# Side-chain replacements in a minibinder against a Saganbacteria nucleotidyltransferase

The target is a nucleotidyltransferase from Saganbacteria.

Target sequence: MIYKDVFRALAKKKVRYLVIGGVAVNLYGFARTTLDLDLVIALDQNNRTQFYQTMRTLGFKSKKPALAKKLVCGEISPGKTRVVSFYRDEFELIDVFIQSPLNFEKAFNTRKTFRSEGLSIPTVSYTELLAMKKASGRDQDLIDIGYLKKIYLGNKNEK

Starting minibinder: MTEKEFYKELNEVGKEFLEKQGVKVKVNPDGDGLEVDEAFAKLPLEIIHQLLDVWHDFKRRVLRAER

Predicted starting complex, target first:
């Protein structure tokens, strides 16, 4: 299973993170084709350092490793850079936000954790996912919002 | 292979996989996703993970074939 070792390692190292983007959409029941894993992380120094070390231990690389380390670990100002990309084996891609697109502590406290095969996948809440897509304003994100509302309300009522 | 062709094929492999799971699927005309019925939301998470595997395996095969 793709990213299984990532979820396991991040949990083992107690890295505070949340899954967002296309993987989160799929977990909530809308099949959005996706080829990457999008993460937000707590931006305190300890969490940033643990996240970076976990990516390195798993064999993920970045195009400019020294710069990526400084950006992820908060050693330099990010400027306009919002995301640092990590890749492994040419086809695994993880994007981590180094400028938070949300209030991380609030989102983390309201997270939904999807559980599968002994894995825990901490994911932004349904409400936070909708807010992020509404703020982006892209036509596809507006379409996704419509489908997610139908699916979420249906699942909630089936209890 | 062009970016447009790549995403078209990527959506088709996802569609084929989900149809085998009993999900009714239409490829989104804009190529960003798959239109699925309610059966998708009832799939076990393990099957959602397998869908991610299908997409990434297709990408891996394309990248290696282009070397």
């Amino acid at each position: 299973m793709i990213y299984k070792d990532v979820f396991r390692a991040l949990a083992k190292k107690k890295v505070r993170y949340l899954v967002i983007g296309g993987v989160a959409v799929n977990l909530y029941g809308f099949a959005r084709t996706t080829l990457d894993l999008d993460l937000v992380i707590a931006l305190d120094q300890n969490n940033r350092t643990q996240f970076y070390q976990t990516m390195r231990t798993l064999g993920f690389k970045s195009k400019k490793p020294a710069l990526a380390k400084k950006l992820v670990c908060g050693e330099i100002s990010p400027g306009k850079t919002r995301v640092v990309s990590f890749y492994r084996d040419e086809f695994e891609l993880i994007d981590v936000f180094i400028q938070s697109p949300l209030n991380f502590e609030k989102a983390f406290n309201t997270r939904k954790t999807f559980r599968s095969e002994g894995l825990s996948i901490p994911t932004v809440s349904y409400t936070e996912l909708l807010a992020m897509k509404k703020a982006s304003g892209r036509d596809q994100d507006l379409i996704d919002i419509g489908y997610l509302k139908k699916i979420y309300l249906g699942n909630k009522n089936e209890k | 292979m062009t970016e447009k062709e790549f995403y078209k094929e990527l959506n088709e492999v996802g569609k084929e996989f989900l149809e085998k799971q009993g999900v009714k699927v239409k490829v989104n005309p804009d190529g960003d996703g798959l239109e699925v019925d309610e059966a998708f939301a009832k799939l076990p998470l393990e099957i959602i993970h397998q869908l991610l595997d299908v997409w990434h395996d297709f990408k891996r095969r394309v990248l290696r074939a282009e070397r």

All structures and changes in binding described here are computed predictions, untested by experiment.

## Trial 1: K59R

The binder replacement K59R is predicted to be deleterious relative to the starting design, the initial baseline. In the third helix, K59 lies against target L35 and F91, whereas arginine keeps only L35. Its broad, charged tip may fit less well between these hydrophobic side chains.

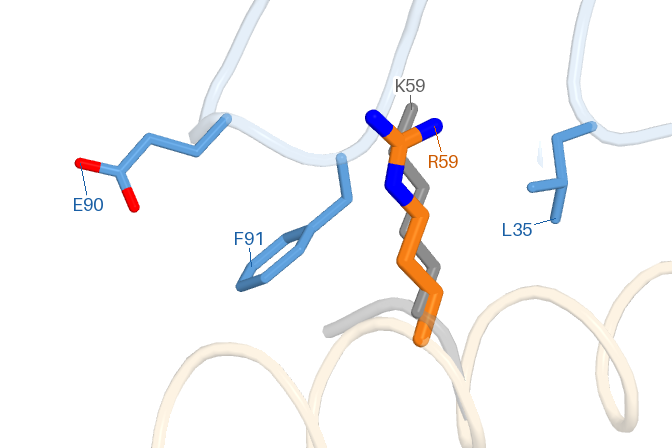
K59R beside target L35, E90 and F91, with the old side chain gray, the new one orange and target residues blue. The close-ups each come from a single predicted structure, whose polar contacts are dashed; the text counts only contacts that most of the models share.

## Trial 2: K42R and L51A

Together, K42R and L51A weaken the modelled interaction. Position 42, in the second helix, makes no lasting target contact with either side chain. In the third helix, alanine gives up leucine's glancing contact with target N26. Binder A41 gains target G29, but binder H49 loses target I121, suggesting a shift in packing that cannot be assigned to either replacement.

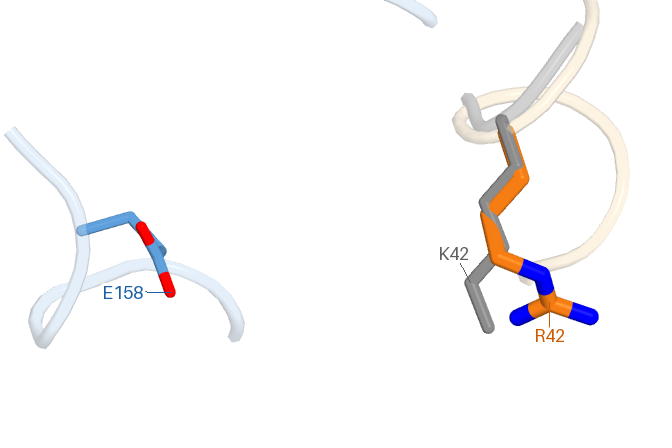
K42R, shown with target E158.

## Trial 3: R60H

R60H brings a large predicted loss. Both side chains reach target F91 from the third helix, but binder H49, L52 and H56 lose their packing against target I121, V23 and Y3, respectively. The shorter histidine may hold F91 only at the expense of the rest of the helix.

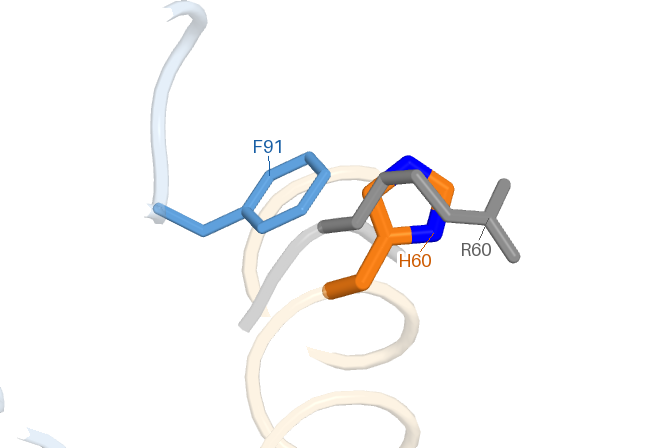
R60H beside target F91.

## Trial 4: G33A and W55L

With G33A and W55L, the modelled interface deteriorates sharply, and no reliable bound arrangement emerges. In the baseline, binder W55 extends from the third helix across target N26, R32, T33 and T34, while binder G33, in a loop, grazes target A31 to T33. Leucine probably cannot cover the same surface, and alanine may crowd the loop, but their effects are not separated.

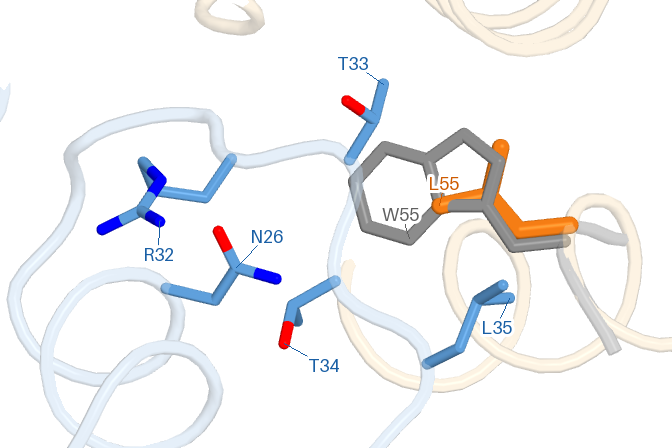
W55L with target N26 and R32 to L35.

## Trial 5: E46Y and H56W

The predicted effect of E46Y with H56W, both in the third helix, is negative. Binder E46 hydrogen-bonds to target S116 and lies near the like-charged target E117; tyrosine only brushes them. Tryptophan keeps the packing of binder H56 against target I2, Y3, L35 and F91, but loses the hydrogen bonds to Y3 and the L35 backbone. Binder D53 gains a hydrogen bond to the target M1 backbone, while binder L52 leaves target V23. Larger rings seem not to compensate for the lost polar contacts.

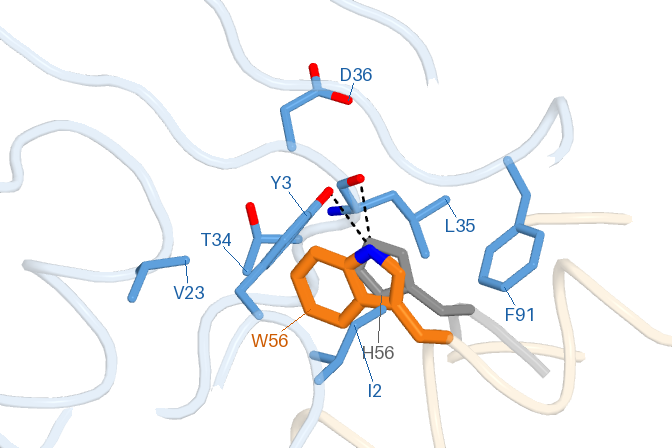
H56W among target I2, Y3, L35 and F91.

## Trial 6: L10K

L10K is predicted to be strongly deleterious, leaving the binder's placement uncertain. From the first helix, L10 rests on target T33 and L35. Lysine would bring a charge onto this largely nonpolar patch, probably with no partner to offset its burial.

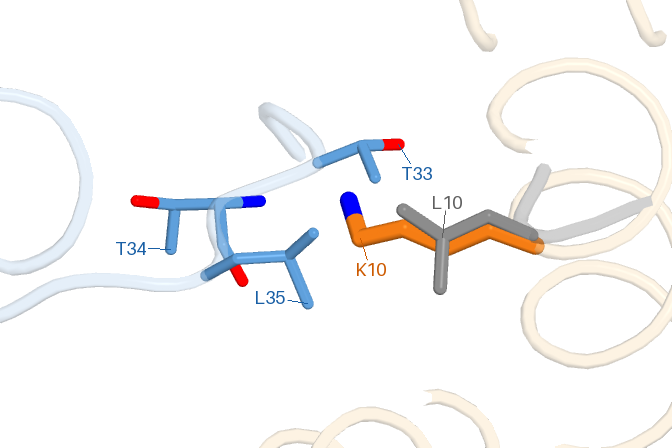
L10K superimposed on the baseline pose, beside target T33, T34 and L35.

## Trial 7: F40E and E46L

The modelled interaction gets much weaker with F40E and E46L, and no dependable complex is obtained. Binder F40, in the second helix, covers target G29, F30 and A31, a surface that plausibly suits an aromatic ring better than a carboxylate. Leucine at binder position 46 also cannot make the side-chain hydrogen bond to target S116, so both replacements may contribute.

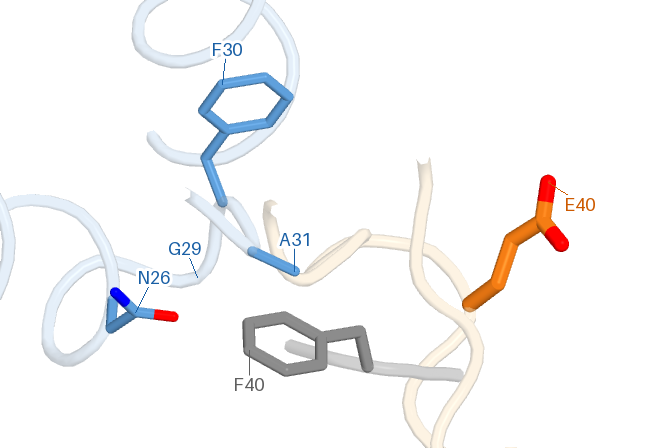
F40E laid onto the baseline pose, with target N26, G29, F30 and A31.

## Trial 8: L45V and E46P

L45V with E46P yields a predicted gain, and both enter the baseline. Valine keeps leucine's contacts with target F114 and S116 but drops R115. Proline gives up the hydrogen bond to target S116 and settles against target E117. Binder N11 and A41 also gain packing on target T33 and I151, respectively.

Proline is often tolerated near the start of a helix, as here, and may stiffen it while removing the repulsion with target E117. The earlier pairs containing E46Y and E46L also removed that charge, so this relief does not guarantee a gain, and neither of the present replacements can be credited alone.

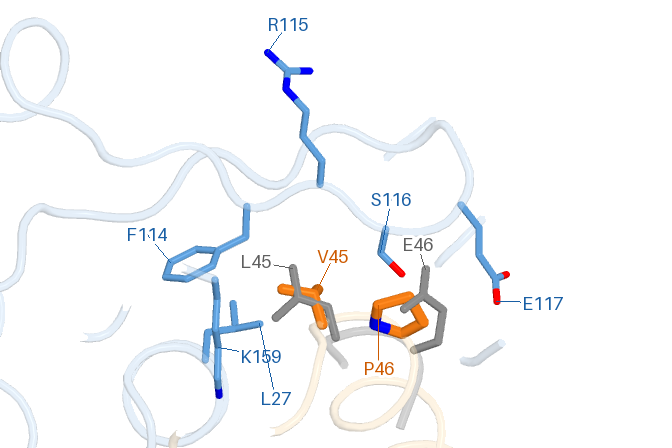
L45V and E46P near target L27 and F114 to E117.

## Trial 9: W55Q

W55Q has a strongly negative predicted effect, with no trustworthy binding mode. Glutamine can form hydrogen bonds, but lacks the broad ring that lies across target N26 and R32 to T34. This single replacement isolates the importance of binder W55 and, consistent with the pair containing W55L, suggests that the site needs a large, flat surface.

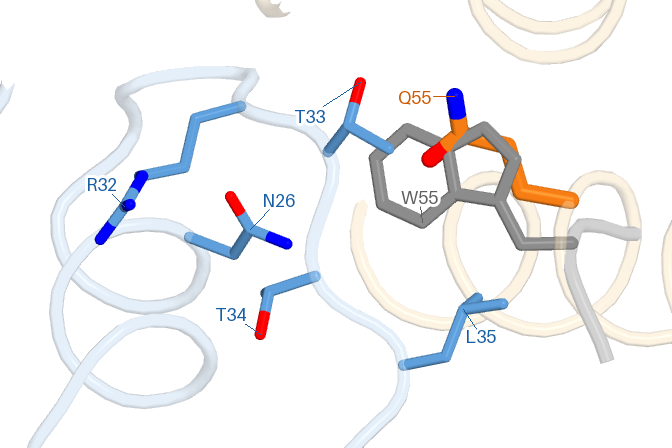
W55Q beside target N26 and R32 to L35.

## Trial 10: L63H

The modelled interface deteriorates with L63H. Late in the third helix, leucine touches target E90 and F91. Histidine stays on E90 and hydrogen-bonds to it, but releases F91. Binder H56 also loses target F91, and binder N11 its packing on target T33. The new hydrogen bond appears to be worth less than the nonpolar contact it displaces.

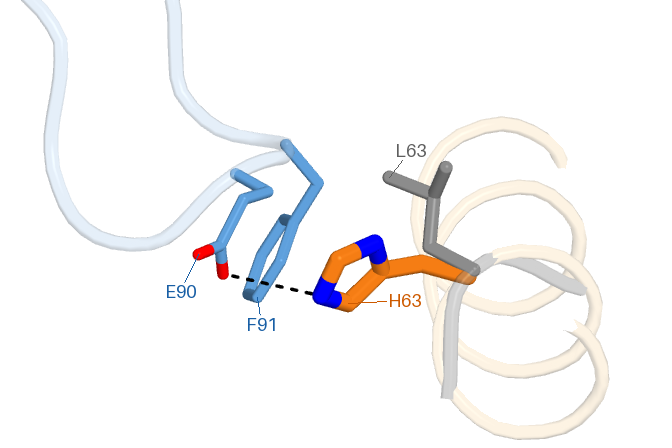
L63H with target E90 and F91.

## Trial 11: T2S and W55Q

Combining T2S with W55Q gives a large predicted loss, and the binder cannot be placed reliably. Binder T2 lies in the N-terminal loop and has no persistent target contact. Removing the tryptophan from target N26 and R32 to T34 is probably sufficient explanation, since W55Q alone behaves the same way.

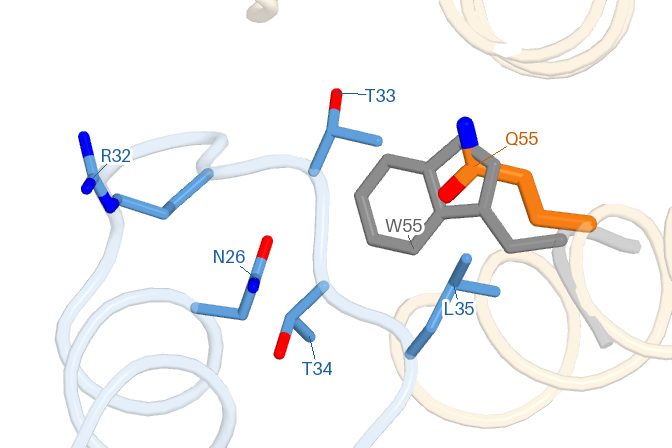
W55Q overlaid on the baseline pose, with target N26 and R32 to L35.

## Trial 12: V36L and F40L

V36L and F40L greatly weaken the modelled interaction, leaving no well-defined complex. In the baseline, binder V36, on the second strand, touches target A31 and makes a backbone hydrogen bond with target Y147, while binder F40 covers target G29 to A31. Both replacements remain hydrophobic, which suggests that shape matters at one or both positions.

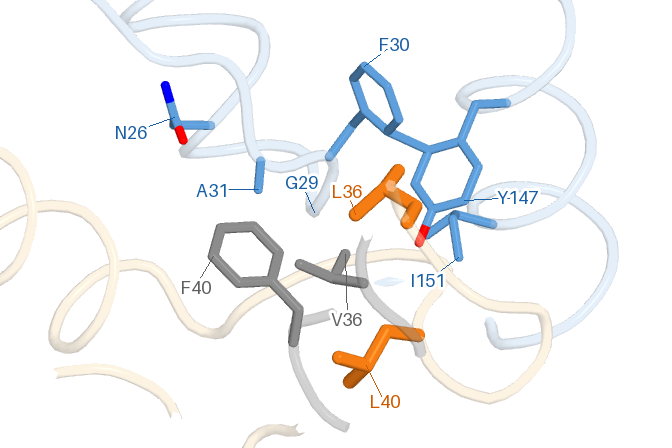
V36L and F40L placed on the baseline pose, near target G29 to A31, Y147 and I151.

## Trial 13: L51F

L51F is predicted to be highly deleterious, and the bound geometry becomes uncertain. Binder L51 only skims target N26, so its direct contacts do not explain a loss of this size.

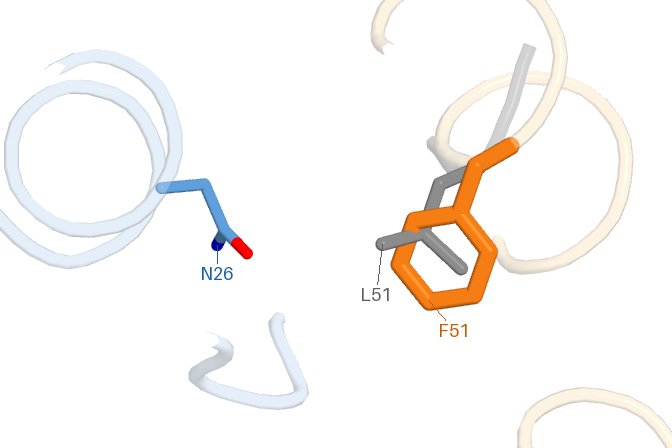
L51F superimposed on the baseline pose, beside target N26.

## Trial 14: H49F

With H49F, the modelled interaction gets much stronger, and the replacement joins L45V and E46P in the baseline. From the third helix, histidine contacts target M1, F7 and I121 and hydrogen-bonds to target S116. Phenylalanine keeps these neighbours, exchanging the hydrogen bond for packing.

The pocket is mostly hydrophobic, so a nonpolar ring probably fills it at a lower cost in shedding water. Binder L52 also gains target I2. The predicted gain comes despite binder N11, A41 and V45 losing their packing on target T33, I151 and S116, respectively.

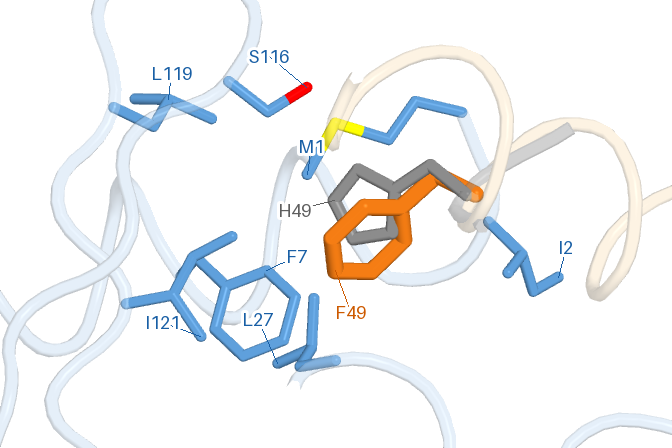
H49F among target M1, F7, S116 and I121.

## Trial 15: V13T and L51F

A large predicted loss follows V13T with L51F. Binder position 13, in the first helix, has no stable target contact before or after, and binder F51 only grazes target N26 and A31. Binder Y7 takes over from binder L10 in packing against target T33, and binder L52 loses target I2. The pair may act indirectly, by altering how the binder's helices fit together.

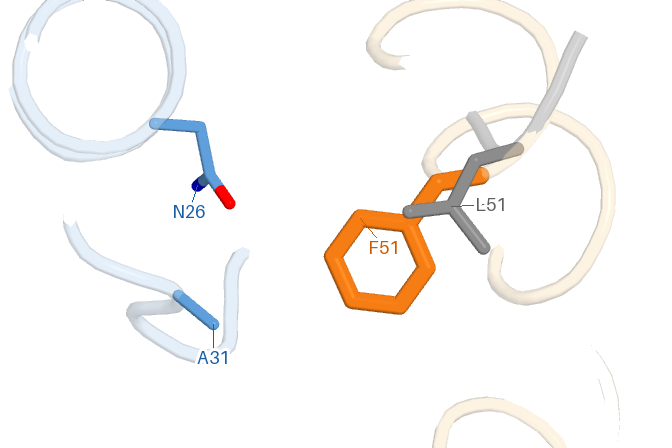
L51F with target N26 and A31.

## Trial 16: F49V and H56Y

The modelled interface deteriorates greatly with F49V and H56Y. Valine reaches only target M1, leaving F7, S116 and I121. Tyrosine keeps target I2 and F91 and adds E92, but loses both packing and hydrogen bonds with target Y3 and L35. Neighbouring contacts also shift, with binder V45 losing target L27 and binder P46 gaining target S116. An underfilled pocket and missing hydrogen bonds are both plausible causes, the latter echoing the pair containing H56W.

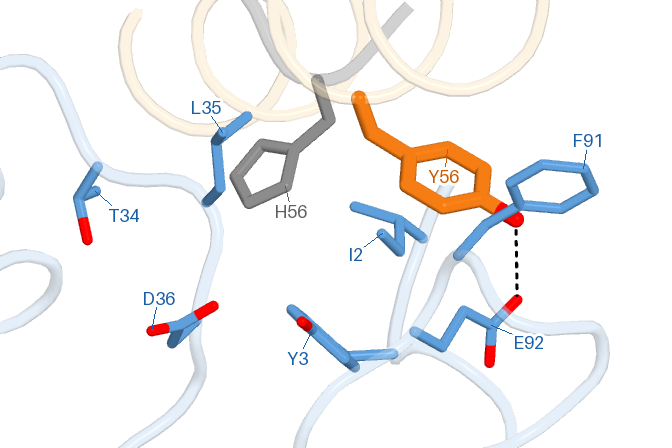
H56Y among target I2, Y3, L35, F91 and E92.

## Trial 17: L51F

On the baseline that now carries F49, L51F alone has a negative predicted effect. The ring adds only a marginal contact with target A31 to that with N26. Binder L10, L52 and H56 lose target T33, I2 and F91, respectively, and new contacts, including binder Y7 with target T33 and binder F49 with target L27, apparently do not compensate. The loss is smaller than in trial 15, suggesting that V13T adds a cost there.

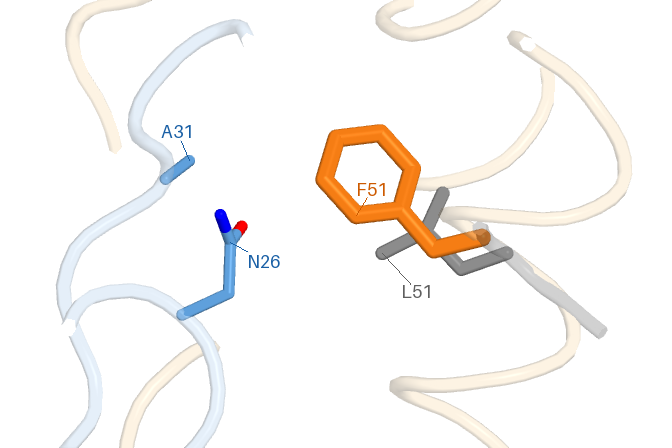
L51F beside target N26 and A31.

## The design carrying L45V, E46P and H49F

The best design overall has this sequence: MTEKEFYKELNEVGKEFLEKQGVKVKVNPDGDGLEVDEAFAKLPVPIIFQLLDVWHDFKRRVLRAER

It shows a large predicted gain over the starting design, and its interface is modelled with confidence.

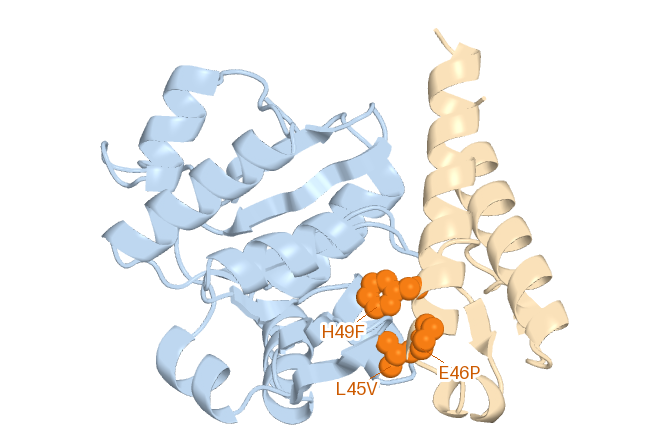
The final complex, with the target pale blue, the binder pale orange and the side chains changed by L45V, E46P and H49F as orange spheres.

## What the predictions favor against this target

The binder's third helix carries most of the modelled interface. The predictions favor phenylalanine at 49 for the pocket formed by target M1, F7 and I121, and tryptophan at 55 across target R32 to T34. Histidine at 56 combines packing with hydrogen bonds to target Y3 and the L35 backbone, although its alternatives appear only in pairs. Valine at 45 and proline at 46 are favored together, and binder K59, R60 and L63 are each preferred to the alternative tried around target F91.

Outside this helix, the predictions favor nonpolar side chains of the original shape: binder L10 against target T33 and L35, and binder V36 and F40 around target A31. They argue against placing charge on these patches, shrinking the aromatic residues, enlarging binder H56, or putting phenylalanine at binder position 51. At positions 49 and 63 alike, they favor a well-fitted hydrophobic side chain over a histidine that offers a hydrogen bond.